The target was a DUF493 domain-containing protein from Bacteroidota.

Target sequence: METDTTEERLTRLLENQQWPLRYMFKFIVPNRDGNVDKVNQLMPSNGKLSYKHTPNLQYVSITCVAQMHSAEEIVGITSRVVAIPGAMAL

Starting nanobody, numbered sequentially along the chain: QVQLVESGGGLVQAGGSLRLSCAASGRTSSLNIMGWFRQAPGKEREFVAAIVLSIGLTYYADSVKGRFTISRDNAKNTVYLQMNSLKPEDTAVYYCAAGRRLLSILTAVGYDYWGQGTQVTVSS

Modelled complex:
Amino acid sequence: METDTTEERLTRLLENQQWPLRYMFKFIVPNRDGNVDKVNQLMPSNGKLSYKHTPNLQYVSITCVAQMHSAEEIVGITSRVVAIPGAMAL
Amino acid sequence: QVQLVESGGGLVQAGGSLRLSCAASGRTSSLNIMGWFRQAPGKEREFVAAIVLSIGLTYYADSVKGRFTISRDNAKNTVYLQMNSLKPEDTAVYYCAAGRRLLSILTAVGYDYWGQGTQVTVSS
């Protein structure tokens, strides 16, 4: 449906899982303006974080593995991260 | 609001090459990403390649890395998938997809607009 948002589609994809589950967040952000710290502040407190720079150091790939309790938690975190200018969610 | 039209599919022998094209029309200024997915009979639609339109950053599925190249023309409304060293396992319907958000860019859920698909058949 043309009116569906990506967030709505992602929520529907995740709703039918058994909860809680281990979820892997993957983001790419521009390596500037404290963006890595901004992403870290949005991650679940019990998440296990890892980082990888692109070869030209312009971007940072951030991976966070955490136990999550609902589709809405996952989509909420993802939506807030992608609101950072230049951020991408994989 | 956006229409995607694929072309370039066909029958090719293993080891051969094909070039797929996807022309976007309509309100294309809202698009941030374009990509290719494929679906073989009895399988789920799978990610193949994507390009972030503003910066040209590309992503590939591991199964096609080194053999396929996604690119765009200077007019920025057409993307291409150059497929080299084709294998029978590459046989599928290939779909062009486009998205307004850079969210879930390696999965179908991240894409708002879809083409009708073009058949690629690789014979052994």

Every structure and every gain or loss in binding described here came from computation, and none was checked by experiment.

## Leu103Tyr and Ile105Leu

The first mutant combined Leu103Tyr and Ile105Leu in the binder's CDR3 loop, and it ranked better than the starting design. Leu103 had rested against the target's helical residues Thr6, Glu7, Thr78 and Val82. Tyrosine kept those neighbors and formed hydrogen bonds with target Ser79 and the backbone of Val75.

Leu105 behaved like the isoleucine it replaced, pairing its backbone with target Ala89 and touching Leu90. Nearby, binder Val109 gained contact with target Leu13. The tyrosine's new bonds offered a plausible explanation, although the mutations were not tested separately. Both were carried forward in the current lead.

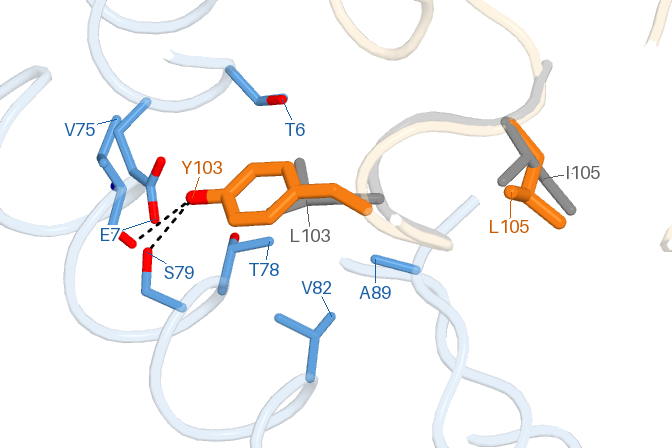
Leu103Tyr and Ile105Leu, with old side chains in gray, new ones in orange, and target residues including Val75, Ser79 and Ala89 in blue. Dashes in these pictures mark polar contacts in a single prediction; the description keeps to bonds found in a majority of the models.

## Asn32Lys

Asn32Lys, in CDR1, produced a better predicted binder. The mutation exchanged a small neutral amide for a long, positively charged side chain, but neither residue made lasting contact with the target. The contacts therefore did not explain the gain. Lys32 joined Tyr103 and Leu105 in the current lead.

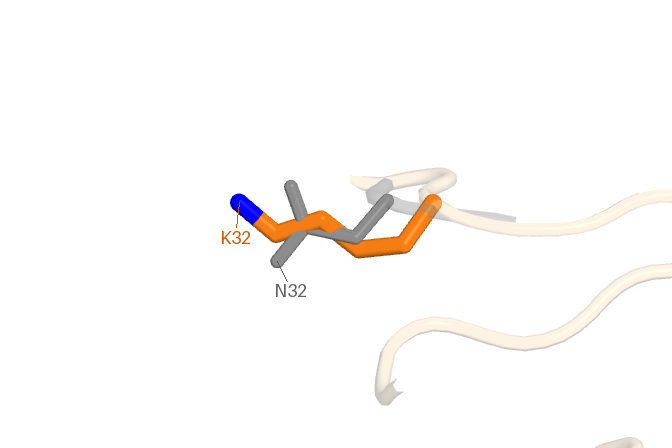
Asn32Lys, with no target residue near enough to be drawn.

## Leu102Gly

The CDR3 mutation Leu102Gly was computed to be unfavorable. Leu102 had done two jobs: its side chain lay against target Met88, and its backbone hydrogen-bonded to that of Ala89. Glycine preserved the bond but had no side chain to offer the methionine. A new contact between binder Leu57 and target Thr54 apparently did not make up for the lost hydrophobic cover, and the current lead kept its leucine.

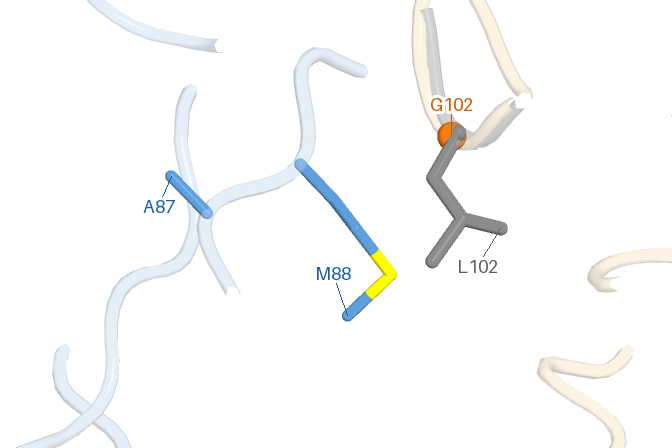
Leu102Gly beside target Ala87 and Met88.

## Val109Leu

With Val109Leu, farther along CDR3, the design ranked far worse than the current lead. Valine had nestled against Arg9, Leu10 and Leu13 on a target helix, with a hydrogen bond from its backbone to Arg9. Leucine retained all of these, so no missing contact accounted for the drop. Perhaps the compact, beta-branched valine fitted the helix surface in a way that a longer side chain could not. Val109 stayed.

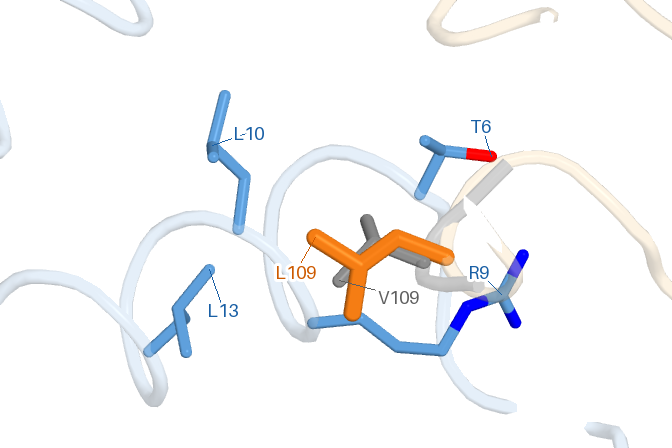
Val109Leu with target Thr6, Arg9, Leu10 and Leu13.

## Tyr103Ser

Tyr103Ser made a much poorer predicted binder and was discarded. The mutant could not be placed reliably on the target, which left no new contacts to inspect. In the current lead, the tyrosine lay among the target's helical residues and hydrogen-bonded to Val75 and Ser79. Serine also carries a hydroxyl, but it was probably too short to fill that space or reach the same partners.

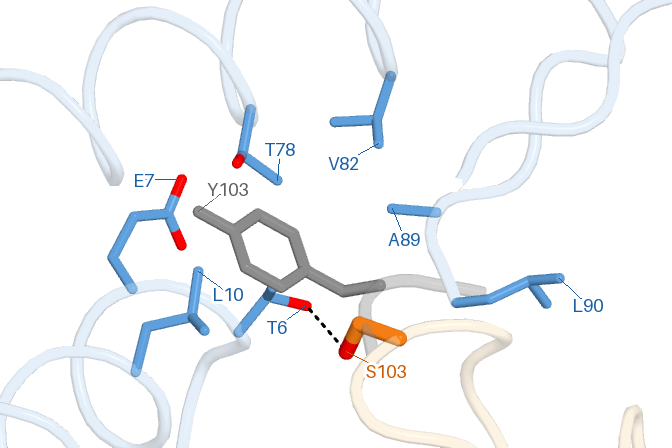
Tyr103Ser with target residues including Thr6, Glu7, Thr78 and Val82.

## Tyr59Met and Leu105Tyr

Pairing Tyr59Met in CDR2 with Leu105Tyr in CDR3 gave a mutant that was inferior by the score. The binder's Tyr59 had leaned on target Leu90, whereas methionine found no stable partner. Tyr105 kept the backbone bond to target Ala89 and spread across Met88, Ala89 and Leu90.

The cost could have come from removing the ring at 59, from accommodating a rigid ring at 105, or from both. Neither mutation was kept.

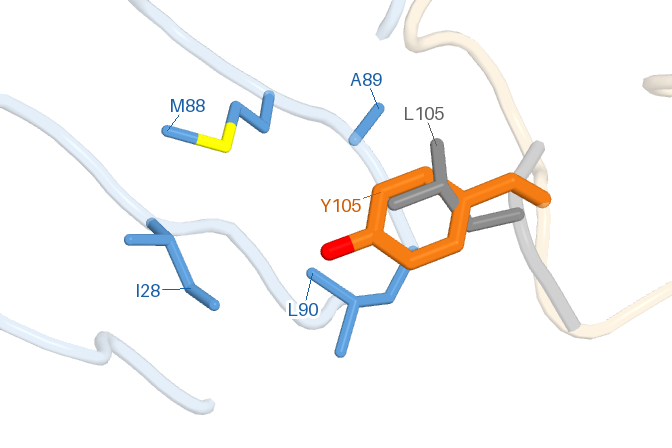
Leu105Tyr among target Ile28, Met88, Ala89 and Leu90.

## Arg101Asn and Tyr103Phe

Together, the CDR3 mutations Arg101Asn and Tyr103Phe were computed to be strongly unfavorable. Arg101 had formed a salt bridge with target Glu7, and the shorter, neutral asparagine hydrogen-bonded to Thr6 instead. Phe103 remained against target Thr6, Glu7, Ser79 and Val82, but lost contact with Thr78 and, lacking a hydroxyl, the bonds to Val75 and Ser79. Giving up neighboring polar interactions at once may have explained the size of the drop. The current lead was unchanged.

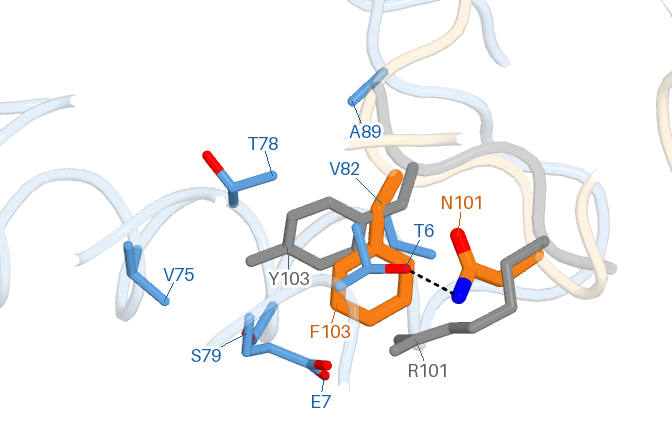
Arg101Asn and Tyr103Phe near target Thr6, Glu7, Val75 and Ser79.

## Arg101Asp

Arg101Asp ranked worse and was not adopted. Like asparagine, aspartate traded the salt bridge with target Glu7 for a hydrogen bond to Thr6. It also put a negative charge where a positive one had complemented the glutamate. Because this mutation came alone, it gave more direct evidence that a long, basic side chain suited this spot.

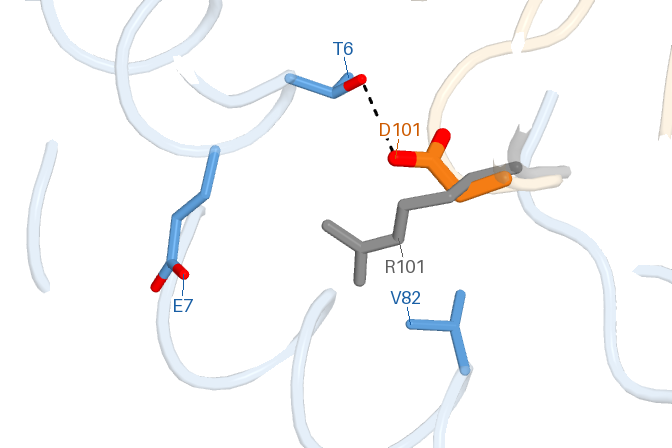
Arg101Asp with target Thr6, Glu7 and Val82.

## Tyr103Phe and Ser104Gly

The mutant carrying Tyr103Phe and Ser104Gly ranked about level with the current lead. Phenylalanine again lacked the bonds to target Val75 and Ser79, and it now touched Leu10 in place of Ser79. Gly104 maintained serine's backbone bond to target Ala89, while binder Tyr59 picked up target Ile28.

The added hydrophobic contacts, or the flexibility of glycine, may have offset the missing hydroxyl. With no net gain, the current lead retained Tyr103 and Ser104.

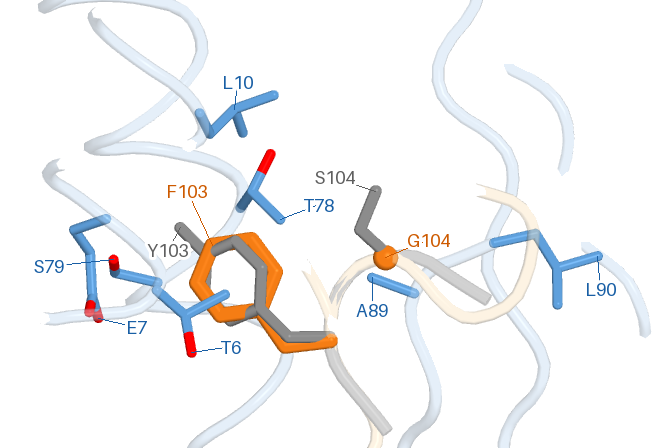
Tyr103Phe and Ser104Gly with target residues including Leu10, Thr78, Ser79 and Ala89.

## Leu105Met

Leu105Met was superior by the score. Leucine's side chain had touched only target Leu90, but methionine extended along Met88, Ala89 and Leu90 while preserving the backbone bond to Ala89. Its unbranched, flexible chain probably let it follow the contour of this target loop. Tyrosine had reached the same residues earlier, though with a stiffer side chain and alongside another mutation. The current lead now carried Lys32, Tyr103 and Met105.

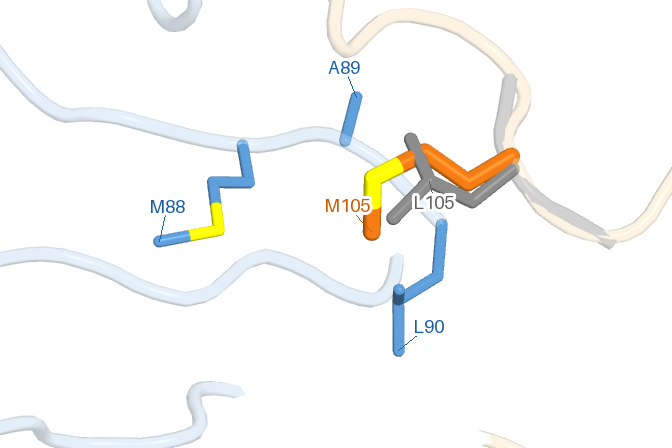
Leu105Met alongside target Met88, Ala89 and Leu90.

## Leu102Met and Tyr111Met

Introducing Leu102Met and Tyr111Met into CDR3 yielded a far poorer predicted binder. In the current lead, Leu102 covered target Met88 and bonded to the Ala89 backbone, while Tyr111 only grazed target Arg9. No trustworthy arrangement of the mutant complex emerged, and the loss could not be traced to either position. Both mutations were dropped.

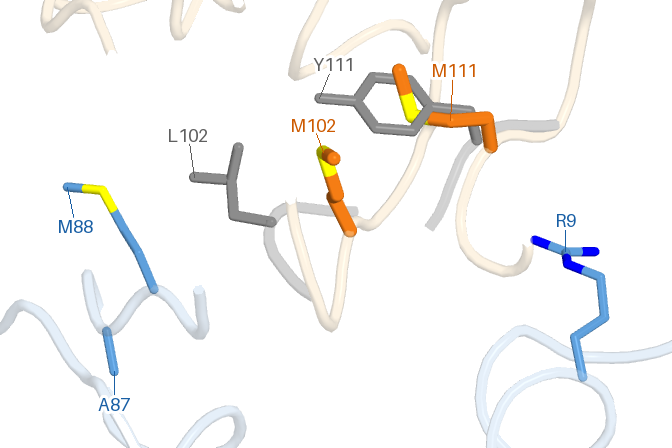
Leu102Met and Tyr111Met overlaid on the earlier design's pose, with target Arg9, Ala87 and Met88.

## Tyr103Phe

On its own, Tyr103Phe ranked worse than the current lead. The ring still met target Thr6, Glu7, Thr78, Ser79 and Val82, and even added Leu10, but the hydrogen bonds to Ser79 and the Val75 backbone disappeared.

Since the two side chains differ only by a hydroxyl, that group very likely contributed, and tyrosine stayed. The result also hinted that Ser104Gly had compensated in the earlier pair, although that mutant had leucine at 105.

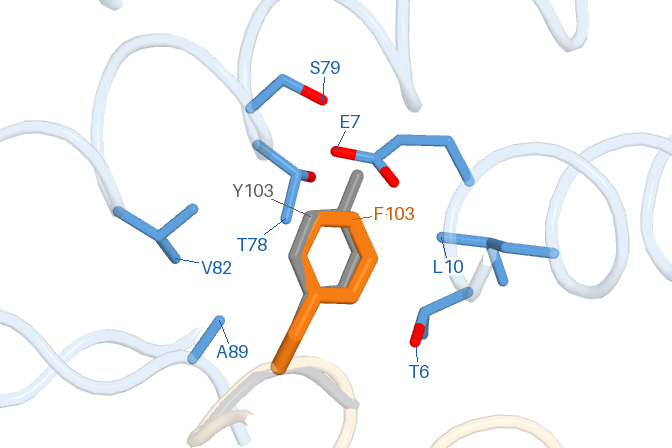
Tyr103Phe with target residues including Leu10, Thr78, Ser79 and Val82.

## Leu106Tyr

Leu106Tyr, also in CDR3, was computed to be highly unfavorable. Leu106 had made a hydrophobic contact with Leu90, the last residue of the target sequence. With tyrosine there, the binder's position on the target was too uncertain to interpret. The larger, more polar side chain may have been harder to accommodate in this loop. Leucine was retained.

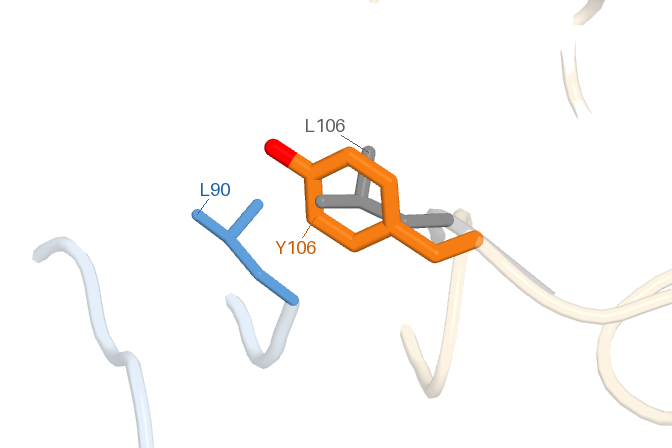
Leu106Tyr superimposed on the earlier design's pose, next to target Leu90.

## Leu102Gly and Ser104Leu

The combination of Leu102Gly and Ser104Leu was far inferior by the score. Both positions kept their backbone bonds to target Ala89, and Leu104 reached Leu10, but Gly102 gave up Met88.

The effects spread beyond the mutated sites. Binder Val52 replaced Leu57 against target Met88, and Tyr103 gained contact with target Ala89 while losing its bond to Val75 and its close fit against Ser79. That disturbance may have added to the cost already seen for Gly102, and the pair was rejected.

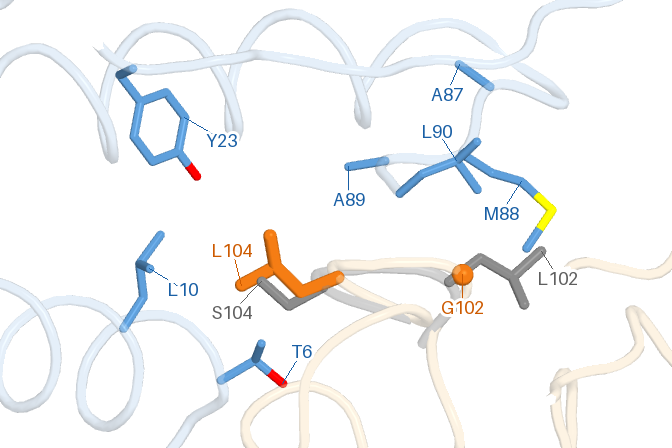
Leu102Gly and Ser104Leu with target residues including Leu10, Tyr23, Met88 and Ala89.

## Tyr103Lys

Tyr103Lys ranked far worse, so the tyrosine remained. As with serine, the mutant had no dependable placement on the target. Lysine is long, but its slender, charged chain was presumably a poor substitute for a broad ring lying between the target's helices with a hydroxyl bonded to Val75 and Ser79.

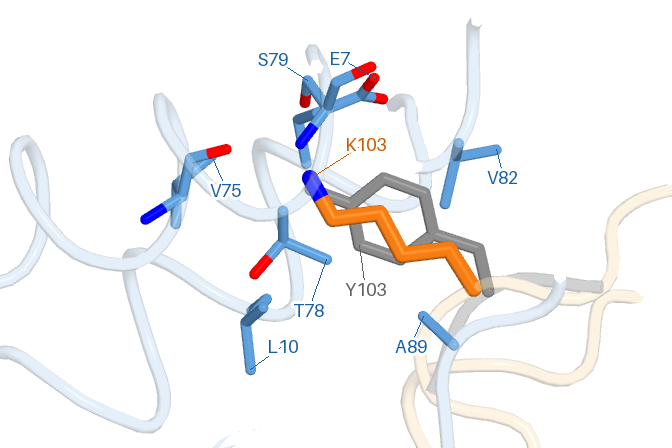
Tyr103Lys overlaid on the earlier design's pose, with target residues including Glu7, Val75, Ser79 and Val82.

## Leu57Trp and Leu102Phe

Leu57Trp in CDR2 and Leu102Phe in CDR3 made a poorer predicted binder. Leu57 had touched only target Met88, whereas tryptophan also reached the target's Ile28, Thr54 and Tyr59. Phe102 kept the contacts that leucine had made.

Elsewhere, binder Ile55 parted from target Tyr59, Met105 left target Met88, and Tyr103 gained target Leu10 but lost its bond to Val75. The added bulk seemed to win new surface at the expense of neighboring contacts. Neither mutation entered the current lead.

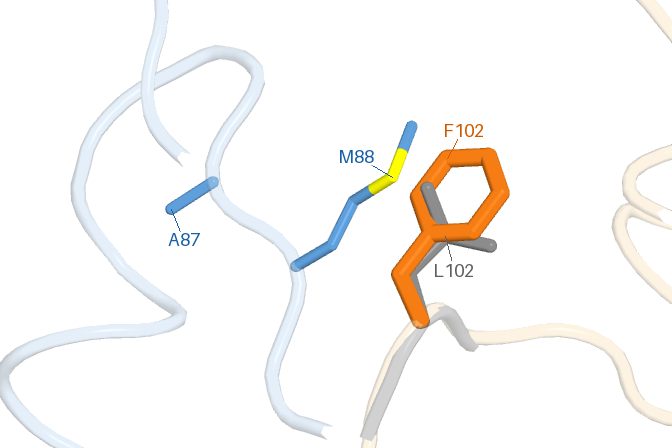
Leu102Phe beside target Ala87 and Met88.

## Leu102Ile and Leu106Tyr

Leu102Ile with Leu106Tyr was computed to be unfavorable and was set aside. Ile102 preserved leucine's contacts with target Met88 and Ala89, while Tyr106 still touched target Leu90 and added a backbone bond to it. Binder Val52 gained target Met88 and Tyr103 gained target Leu10, but binder Leu57 and Met105 both lost Met88. That reshuffling may have outweighed the new bond, though neither mutation could be singled out.

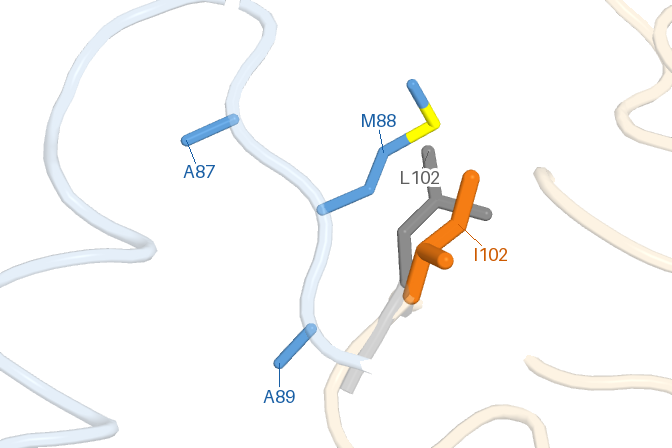
Leu102Ile with target Ala87, Met88 and Ala89.

## Ile55Arg

Ile55Arg, in CDR2, left the ranking essentially unchanged. Isoleucine had rested against Tyr59 on a target strand, and arginine hydrogen-bonded to it instead. Tyrosine offers both a nonpolar ring and a polar hydroxyl, so the exchange may have been an even one. The current lead kept Ile55.

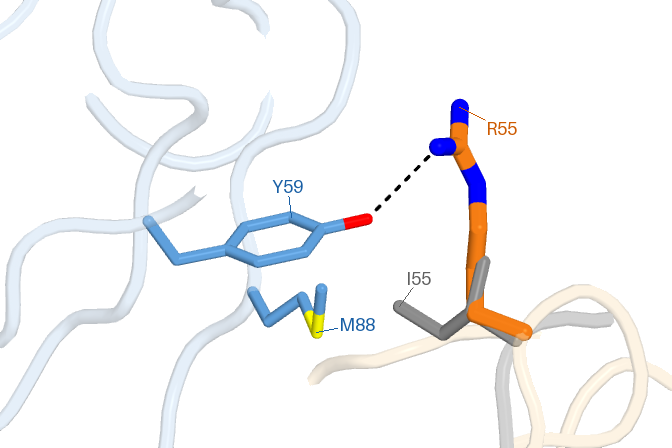
Ile55Arg near target Tyr59 and Met88.

## The final design

The best design carried Asn32Lys, Leu103Tyr and Ile105Met, and it ranked far better than the start, with a confidently modelled interface.

Final sequence: QVQLVESGGGLVQAGGSLRLSCAASGRTSSLKIMGWFRQAPGKEREFVAAIVLSIGLTYYADSVKGRFTISRDNAKNTVYLQMNSLKPEDTAVYYCAAGRRLYSMLTAVGYDYWGQGTQVTVSS

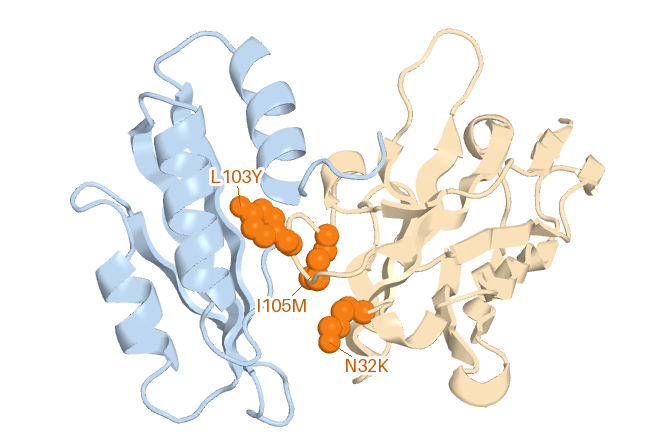
The final complex, with the target in pale blue, the binder in pale orange, and side chains that differ from the start as orange spheres.

The predictions favored an interface carried by CDR3, with the backbones of binder positions 102, 104 and 105 bonded to target Ala89. Against the target's helices, they preferred tyrosine at 103 for its ring and hydroxyl, arginine at 101 opposite Glu7, and a compact valine at 109. Binder Asp112 paired with target Arg9 but was never varied. Over target Met88 and Leu90, they favored leucines at 102 and 106 and a flexible methionine at 105, supported by Leu57 and Tyr59 in CDR2. Position 55 accepted isoleucine or arginine, and Lys32 helped without a steady contact.

By these predictions, the changes to avoid were removing the ring at 103, the side chain at 102 or the positive charge at 101, and enlarging 106 or 109.